The target was the WGR domain-containing protein from an unclassified Sphingopyxis.

Target sequence: MGSIEKYLTSPNDQEQVVISKRDDATFTFQRRWRDGTGWGPLGPECGIYDSALTAETEAMQQVPWMAKLRQ

Starting nanobody, numbered sequentially along the chain: DVQLVESGGGLVQPGGSLRLSCAASGDTSNIFLRGWYRQAPGKQRELVATIFRSGDIYYADSVKGRFTISRDNAKNTVYLQMNSLRPEDTAVYYCNALVLLSPDDAIRYWGQGTLVTVSS

Here is the predicted structure of the unmutated complex.
Amino acid sequence: MGSIEKYLTSPNDQEQVVISKRDDATFTFQRRWRDGTGWGPLGPECGIYDSALTAETEAMQQVPWMAKLRQ
Amino acid sequence: DVQLVESGGGLVQPGGSLRLSCAASGDTSNIFLRGWYRQAPGKQRELVATIFRSGDIYYADSVKGRFTISRDNAKNTVYLQMNSLRPEDTAVYYCNALVLLSPDDAIRYWGQGTLVTVSS
């Protein structure tokens, strides 16, 4: 049983990154895209991390619209 | 491959203490985390504690304040200090290790388990 830690939505509201904690206390991120007015299915789990912060930091490096939001 | 050997289980009275050990051997350089699970009769295996390579630690709510995970990197050994033991802590305790092969691919290794019985 996993849990969602955080949702990060792109400025154009077309993509979302979801940060999740797994049942083994590791973390990951997944991407999903708009499907009409709702969200499509979650994409594959990306990475195995030791914290939600690490998962988000890695998403910021790999997901283009998140990389543009860093300063 | 990684081999894991637990030791330290036994019979203890309620309120007592035990220290479990898990020695790792083999290709230990890429171990991302070490941890302890337990399985009581008729129940599903549950995560007890995890220590990551980074030093970050997780405890299940049921053991917080009573159990302490620690490691000795020179001996490739992880410990679980169990204090204030209760009958509901009775279970077979398994150590495990997770080895990352890539950012998205991992192998999990398990020991054979050590029995802890908490009983009057």

All structures and outcomes here came from computational prediction, not from experiments.

The first design, p.Phe32Lys/p.Pro103Asn, ranked lower than the starting nanobody. Originally, Phe32 in CDR1 lay against the target's Ile48, Tyr49 and Asp50, and Pro103 in CDR3 shared a main-chain hydrogen bond with target Ile48. The mutant could not be placed reliably. Lysine may have been a poor substitute for a flat hydrophobic ring, even near an aspartate, but either mutation could have been responsible.

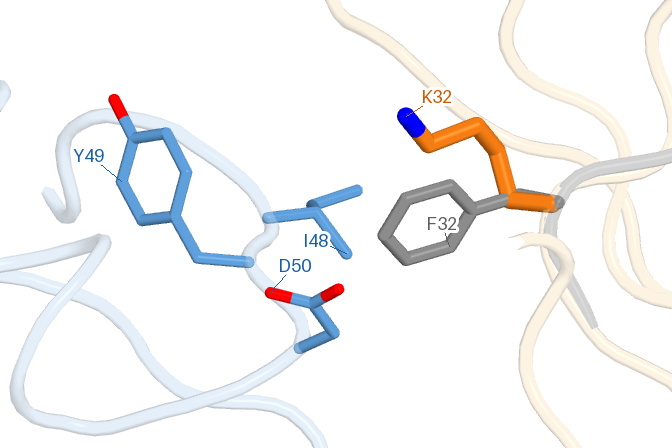
p.Phe32Lys overlaid on the earlier pose near target Ile48, Tyr49 and Asp50, with the old side chain gray, the new one orange and target residues blue. In every panel, a dashed line is a polar contact in that particular model; some don't hold up in repeat predictions, and the text doesn't count them.

With p.Phe52Thr/p.Pro103Tyr, predicted binding was weaker than at the start. Phe52 in CDR2 had rested on the target's Thr26 and Asp50, and threonine was probably too short to cover both. There was no dependable pose to check this against, or to show whether Tyr103 kept the main-chain bond to target Ile48.

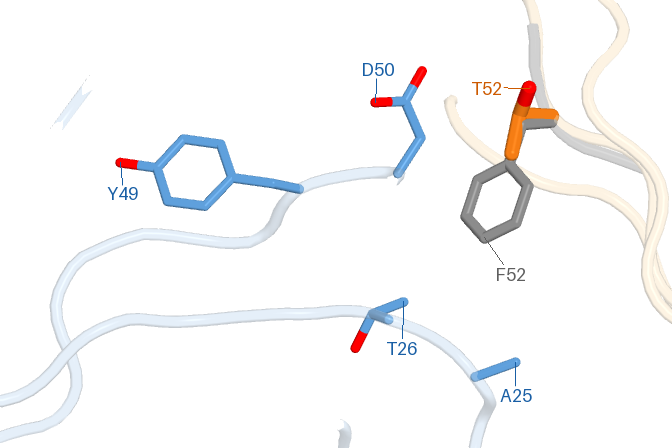
p.Phe52Thr overlaid on the earlier pose, with target Ala25, Thr26, Tyr49 and Asp50.

p.Thr28Ile/p.Asp104Pro also scored below the starting design. Thr28 in CDR1 had made no consistent contact, whereas Asp104 in CDR3 had hydrogen-bonded to the backbone of target Gly47. Proline has no polar side chain and restricts loop geometry, making it the likelier cause, though the mutant's placement was too uncertain to tell.

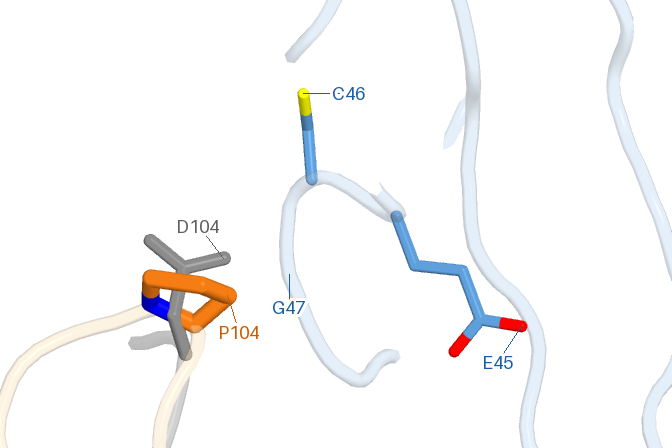
p.Asp104Pro beside target Glu45, Cys46 and Gly47.

p.Pro103Arg/p.Asp105Ser ranked far higher than the start and became the working design. Arg103 preserved the main-chain bond to target Ile48, and its long side chain reached target Gln62 in a helix. Asp105 had made no regular contact, while Ser105 just grazed target Ile48. The pair also made CDR3 more positive, which plausibly suited a site containing several acidic residues. The added contact and the charge change could both have contributed.

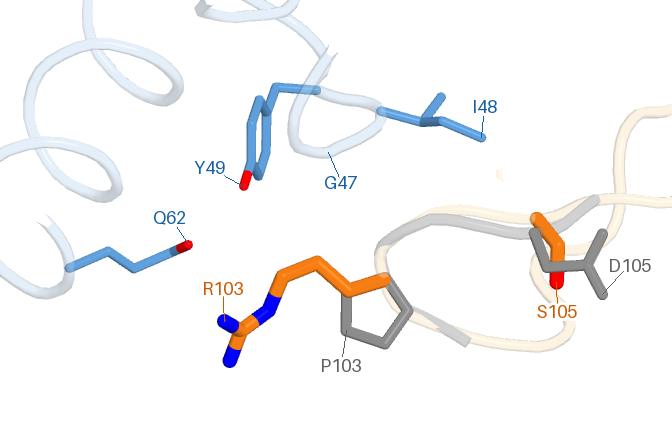
p.Pro103Arg/p.Asp105Ser with target Gly47, Ile48, Tyr49 and Gln62.

Against this working design, p.Phe32Leu/p.Asp104Asn was expected to hurt badly. The binder's Phe32 had covered target residues 48 to 50 and its Asp104 had bonded to target Gly47, but no convincing complex emerged for the mutant. Both swaps looked mild, since leucine is still hydrophobic and asparagine resembles aspartate in shape. The ring, the carboxylate or both may therefore have mattered specifically.

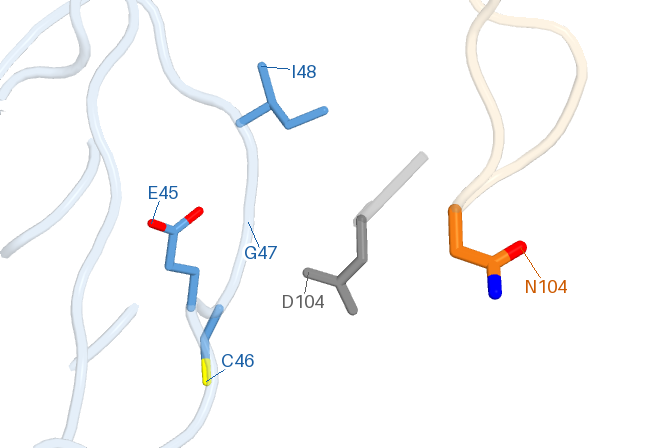
p.Asp104Asn superimposed on the earlier pose near target Glu45, Cys46, Gly47 and Ile48.

p.Phe32Tyr/p.Arg108Phe ranked worse than the working design. The nanobody adopted a different pose, with Tyr32 against target Trp33 instead of residues 48 to 50. In CDR3, Arg108 had formed a salt bridge with target Asp24, whereas Phe108 lay against target Arg34 and Asp35. Losing that charge pair, or adding a hydroxyl at position 32, may have destabilized the original arrangement.

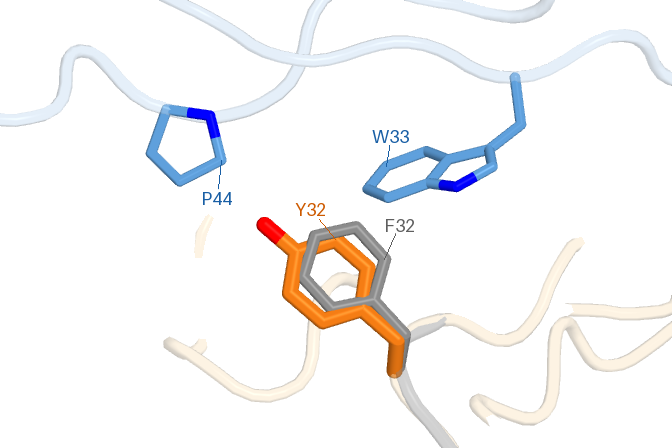
p.Phe32Tyr near target Trp33 and Pro44, with the old binder overlaid on the new pose.

Predicted binding was much weaker for p.Tyr58Trp/p.Arg108Val, which was likewise dropped. Tyr58 in CDR2 had sat against the target's Lys21 and Ala25, where tryptophan may have been too bulky. Valine at 108 could not supply the salt bridge to target Asp24. With no trustworthy pose, the two effects could not be separated.

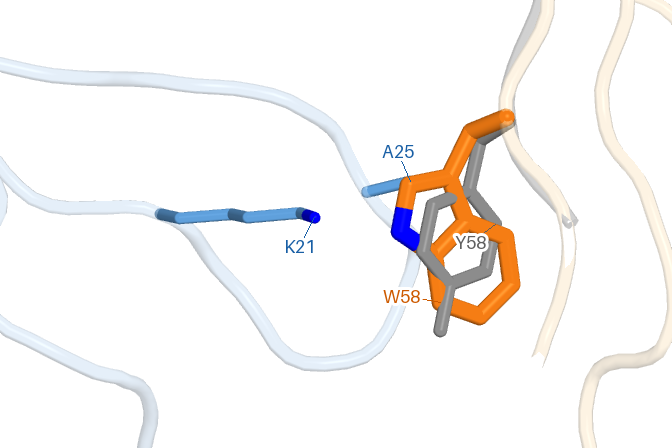
p.Tyr58Trp overlaid on the earlier pose beside target Lys21 and Ala25.

p.Tyr58Gln/p.Ser105Trp scored far below the working design, and its binding mode was unresolved. Glutamine removed the ring that had met target Lys21 and Ala25, while tryptophan put a large side chain where Ser105 had only brushed target Ile48. Lost packing in CDR2 and crowding in CDR3 were both possible explanations.

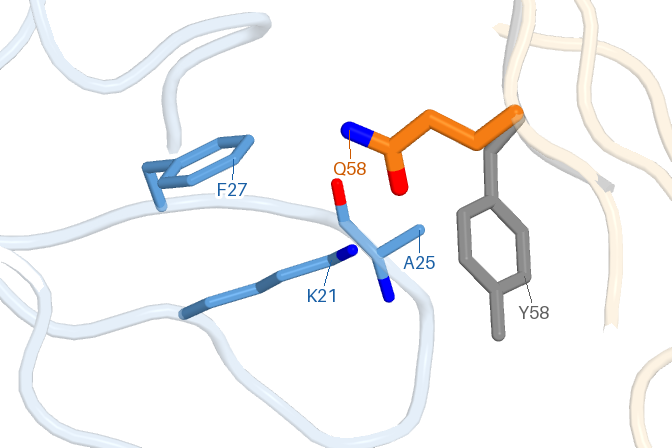
p.Tyr58Gln superimposed on the earlier pose, with target Lys21, Ala25 and Phe27.

p.Asp56Phe/p.Ala106Gly was expected to help, and it took over as the working design. Asp56 in CDR2 had been close to the target's Asp50, placing two negative charges together. Phe56 removed that pairing and settled against target Asp50 and Ser51. Position 106 in CDR3 made only marginal contact with target Ile48 as either residue, and the binder's Arg108 gained packing against target Asp24. Relief of repulsion was the simplest explanation, although glycine could have helped the loop adjust.

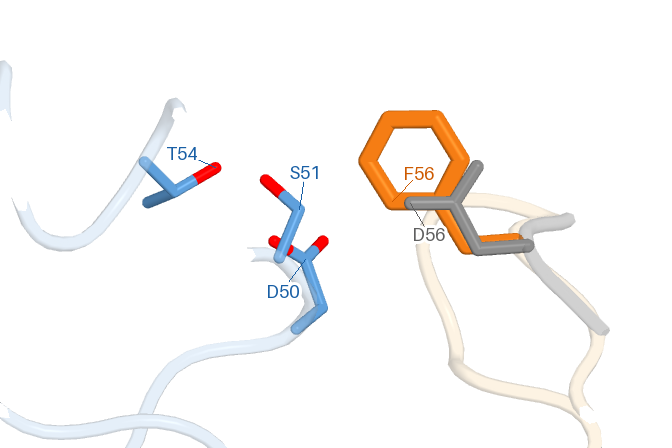
p.Asp56Phe with target Asp50, Ser51 and Thr54.

p.Leu100Asn/p.Ser105Leu ranked far below the new working design. Leu100 in CDR3 had nestled against target Ile48, but Asn100 hardly reached it. Leu105 did not compensate, making only the same glancing contact as serine. This suggested that the target's isoleucine needed a hydrophobic partner at position 100.

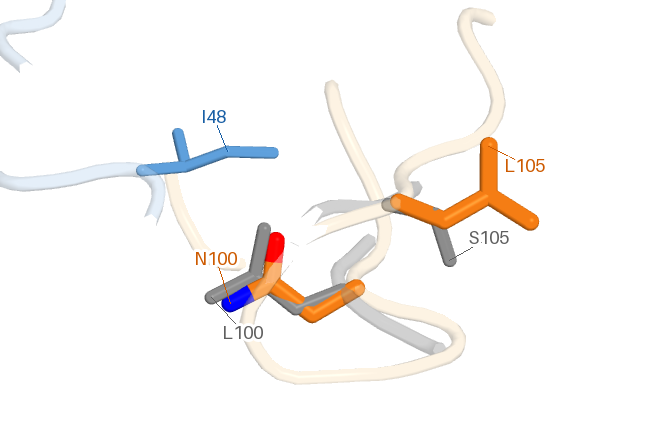
p.Leu100Asn/p.Ser105Leu around target Ile48.

For p.Phe32Met/p.Phe56Asn, predicted binding was weaker than for the working design. Met32 still contacted target Ile48, Tyr49 and Asp50. Asn56 traded the ring's packing against target Asp50 and Ser51 for a hydrogen bond to the Asp50 backbone. That bond may have been worth less than the nonpolar contact, or flexible methionine may have filled its space less well than phenylalanine.

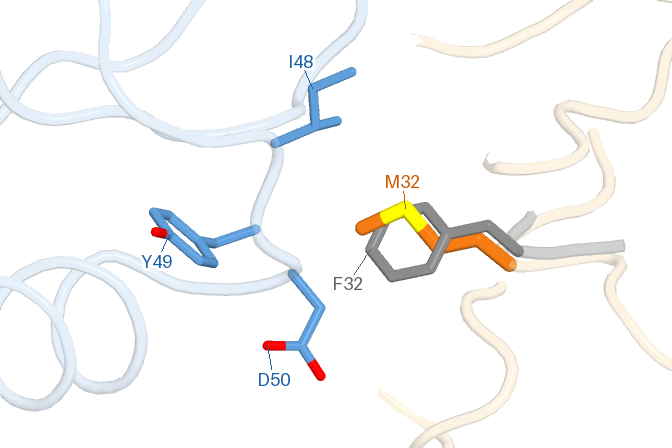
p.Phe32Met against target Ile48, Tyr49 and Asp50.

p.Thr50Tyr/p.Arg108Lys ranked much worse and gave no reliable complex. The binder's Thr50 in CDR2 had lightly touched target Asp24 and Ala25, and there may have been no room for tyrosine. Lysine kept the charge at 108 but lacked arginine's reach and flat guanidinium group, which may have supported both the packing and the salt bridge with target Asp24.

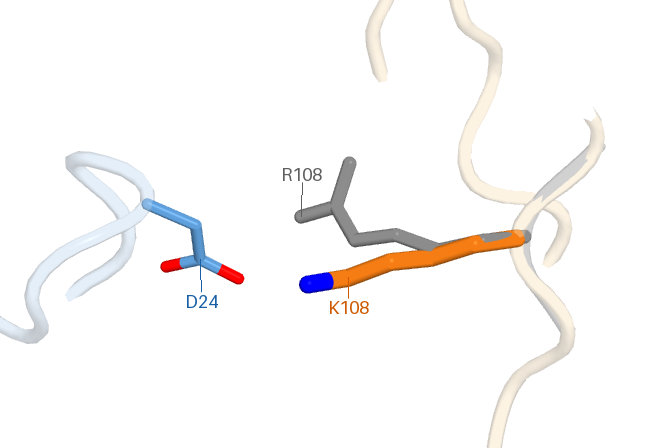
p.Arg108Lys overlaid on the earlier pose beside target Asp24.

p.Phe56Tyr/p.Tyr58Glu scored below the working design. Tyr56 met target Asp50 and Ser51 as phenylalanine had, while Glu58 kept contact with target Ala25 and formed a salt bridge with target Lys21. The contacts alone did not explain the decline. Exposed salt bridges often contribute little because water competes for both charges, so this one may not have repaid the loss of the ring at 58.

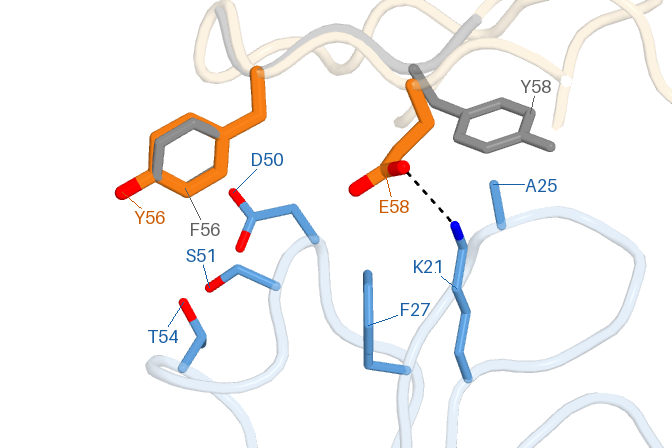
p.Phe56Tyr/p.Tyr58Glu with target Lys21, Ala25, Phe27, Asp50, Ser51 and Thr54.

The pair p.Asp104Pro/p.Ser105Asn was expected to hurt considerably. Pro104 lost the hydrogen bond to target Gly47 and only skimmed Gly47 and Ile48, while Asn105 made no lasting contact. The binder's unchanged Arg103 also lost its main-chain bond to target Ile48. Proline had probably reshaped this stretch of CDR3, which would fit the earlier result with the same mutation.

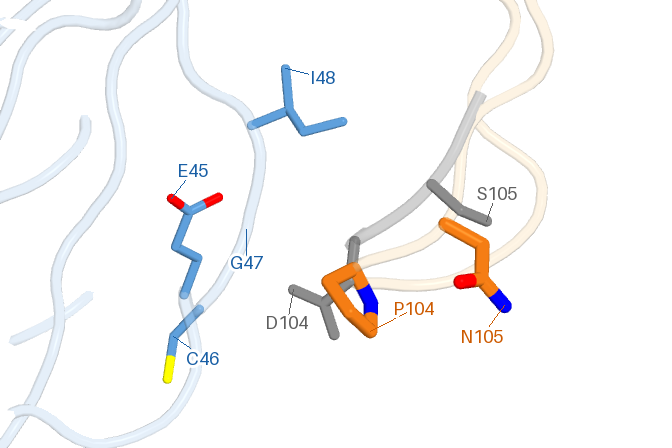
p.Asp104Pro/p.Ser105Asn near target Glu45, Cys46, Gly47 and Ile48.

p.Leu98Trp/p.Arg103Gly ranked far lower than the working design and could not be positioned with confidence. Leu98 in CDR3 had been just within reach of target Thr26 and Ile48, so tryptophan may have crowded them. Arg103 by then hydrogen-bonded to target Gln62 as well as to the Ile48 backbone. Glycine removed the side chain that reached Gln62 and may have loosened the loop.

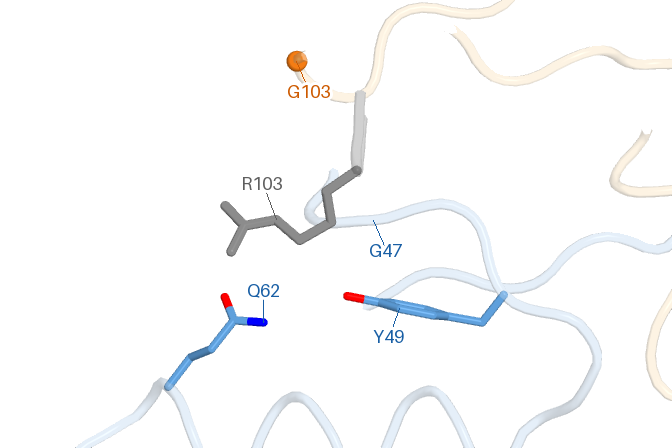
p.Arg103Gly superimposed on the earlier pose, with target Gly47, Tyr49 and Gln62.

Predicted binding was also far weaker with p.Tyr58Gln/p.Leu100Phe, again without a credible pose. Phenylalanine kept position 100 hydrophobic but may not have matched leucine's fit against target Ile48. Both designs containing Gln58 had now fared poorly, which pointed toward the lost ring at target Lys21 and Ala25 without proving it.

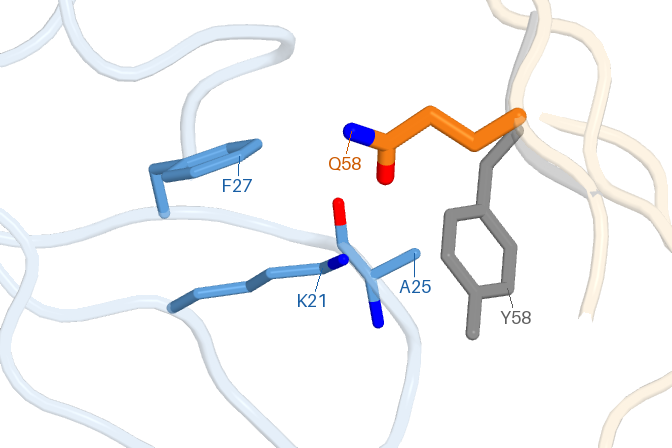
p.Tyr58Gln overlaid on the earlier pose near target Lys21, Ala25 and Phe27.

p.Phe32Asn/p.Phe56Tyr scored well below the working design, by a large margin, and its placement was uncertain. Tyr56 had kept the contacts with target Asp50 and Ser51 in an earlier design, so suspicion fell mainly on Asn32. A small polar amide was unlikely to replace a ring spanning target Ile48, Tyr49 and Asp50.

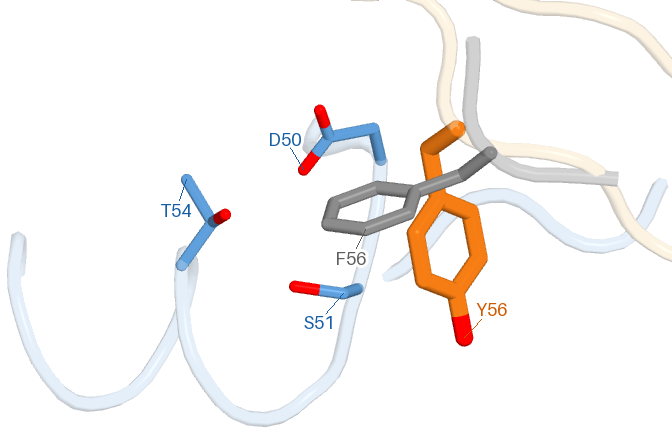
p.Phe56Tyr beside target Asp50, Ser51 and Thr54.

p.Thr50Val/p.Phe56Ile ranked higher and became the working design. The binder's Val50 grazed target Asp24 and Ala25 just as threonine had, and Ile56 stayed against target Asp50 but no longer against Ser51. The contacts did not account for the gain. Valine, which has a methyl in place of threonine's hydroxyl, may have been easier to bury, and position 56 evidently did not require a ring.

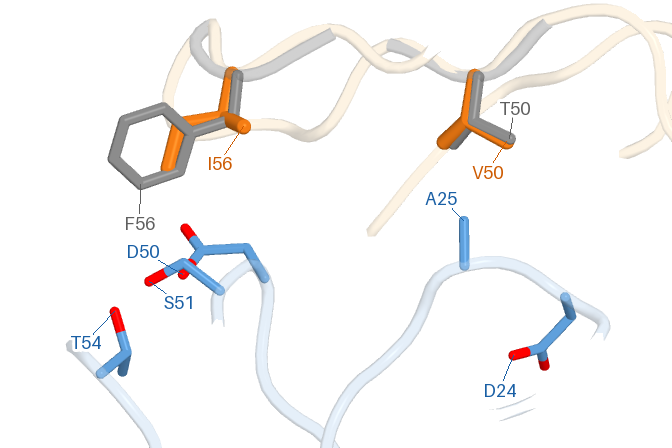
p.Thr50Val/p.Phe56Ile with target Asp24, Ala25, Asp50, Ser51 and Thr54.

p.Val50Thr/p.Arg108Glu ranked far worse than that design, with no well-defined complex. Threonine at binder position 50, beside target Asp24 and Ala25, had been compatible with the earlier working designs. The likelier cause was Glu108, which replaced the salt-bridge partner of target Asp24 with a like charge.

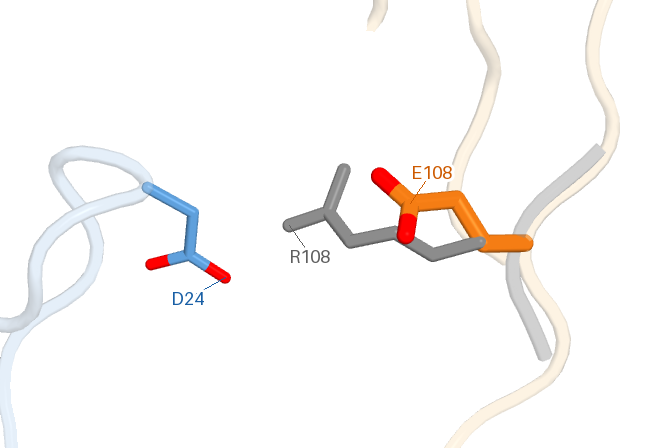
p.Arg108Glu overlaid on the earlier pose next to target Asp24.

The best design overall carried p.Thr50Val/p.Asp56Ile/p.Pro103Arg/p.Asp105Ser/p.Ala106Gly. It ranked far higher than the start and had a confidently predicted interface.

Its sequence was: DVQLVESGGGLVQPGGSLRLSCAASGDTSNIFLRGWYRQAPGKQRELVAVIFRSGIIYYADSVKGRFTISRDNAKNTVYLQMNSLRPEDTAVYYCNALVLLSRDSGIRYWGQGTLVTVSS

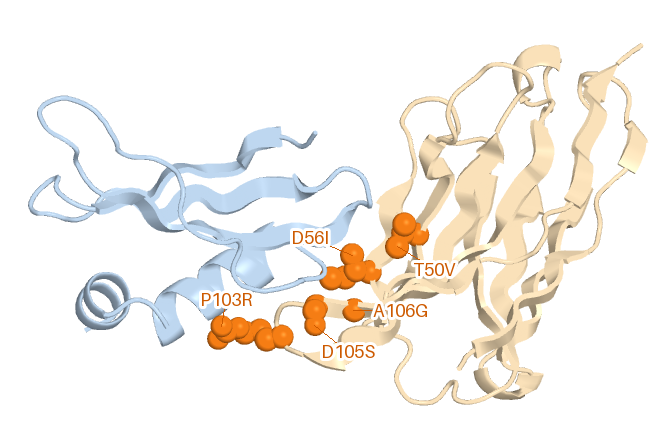
The whole final complex, with the target pale blue, the binder pale orange and side chains that differ from the start as orange spheres.

Because mutations came in pairs, the preferences at single positions remained inferences. Around the target's Ile48, Tyr49 and Asp50, the predictions favored hydrophobic cover from binder Phe32, Phe52 and Leu100, plus a nonpolar residue at 56, with isoleucine in the best design. They favored a CDR3 in which Arg103 bonded to the target's Ile48 backbone and Gln62, Asp104 bonded to its Gly47 backbone, and positions 105 and 106 stayed small.

Around the target's Asp24, they favored Arg108 as the salt-bridge partner, with a compact valine at binder position 50 and Tyr58 against target Lys21 and Ala25. Framework Leu47 touched target Asp24 and binder Ser54 hydrogen-bonded to target Asp50 in both the starting and best designs, but neither was varied.

The predictions argued against acidic side chains facing target Asp24 or Asp50 from positions 108 or 56, proline at 104, and much bulkier residues at binder positions 50, 98 or 105. Every design that replaced Phe32, Tyr58, Asp104 or Arg108 ranked lower, even when the replacement was chemically similar.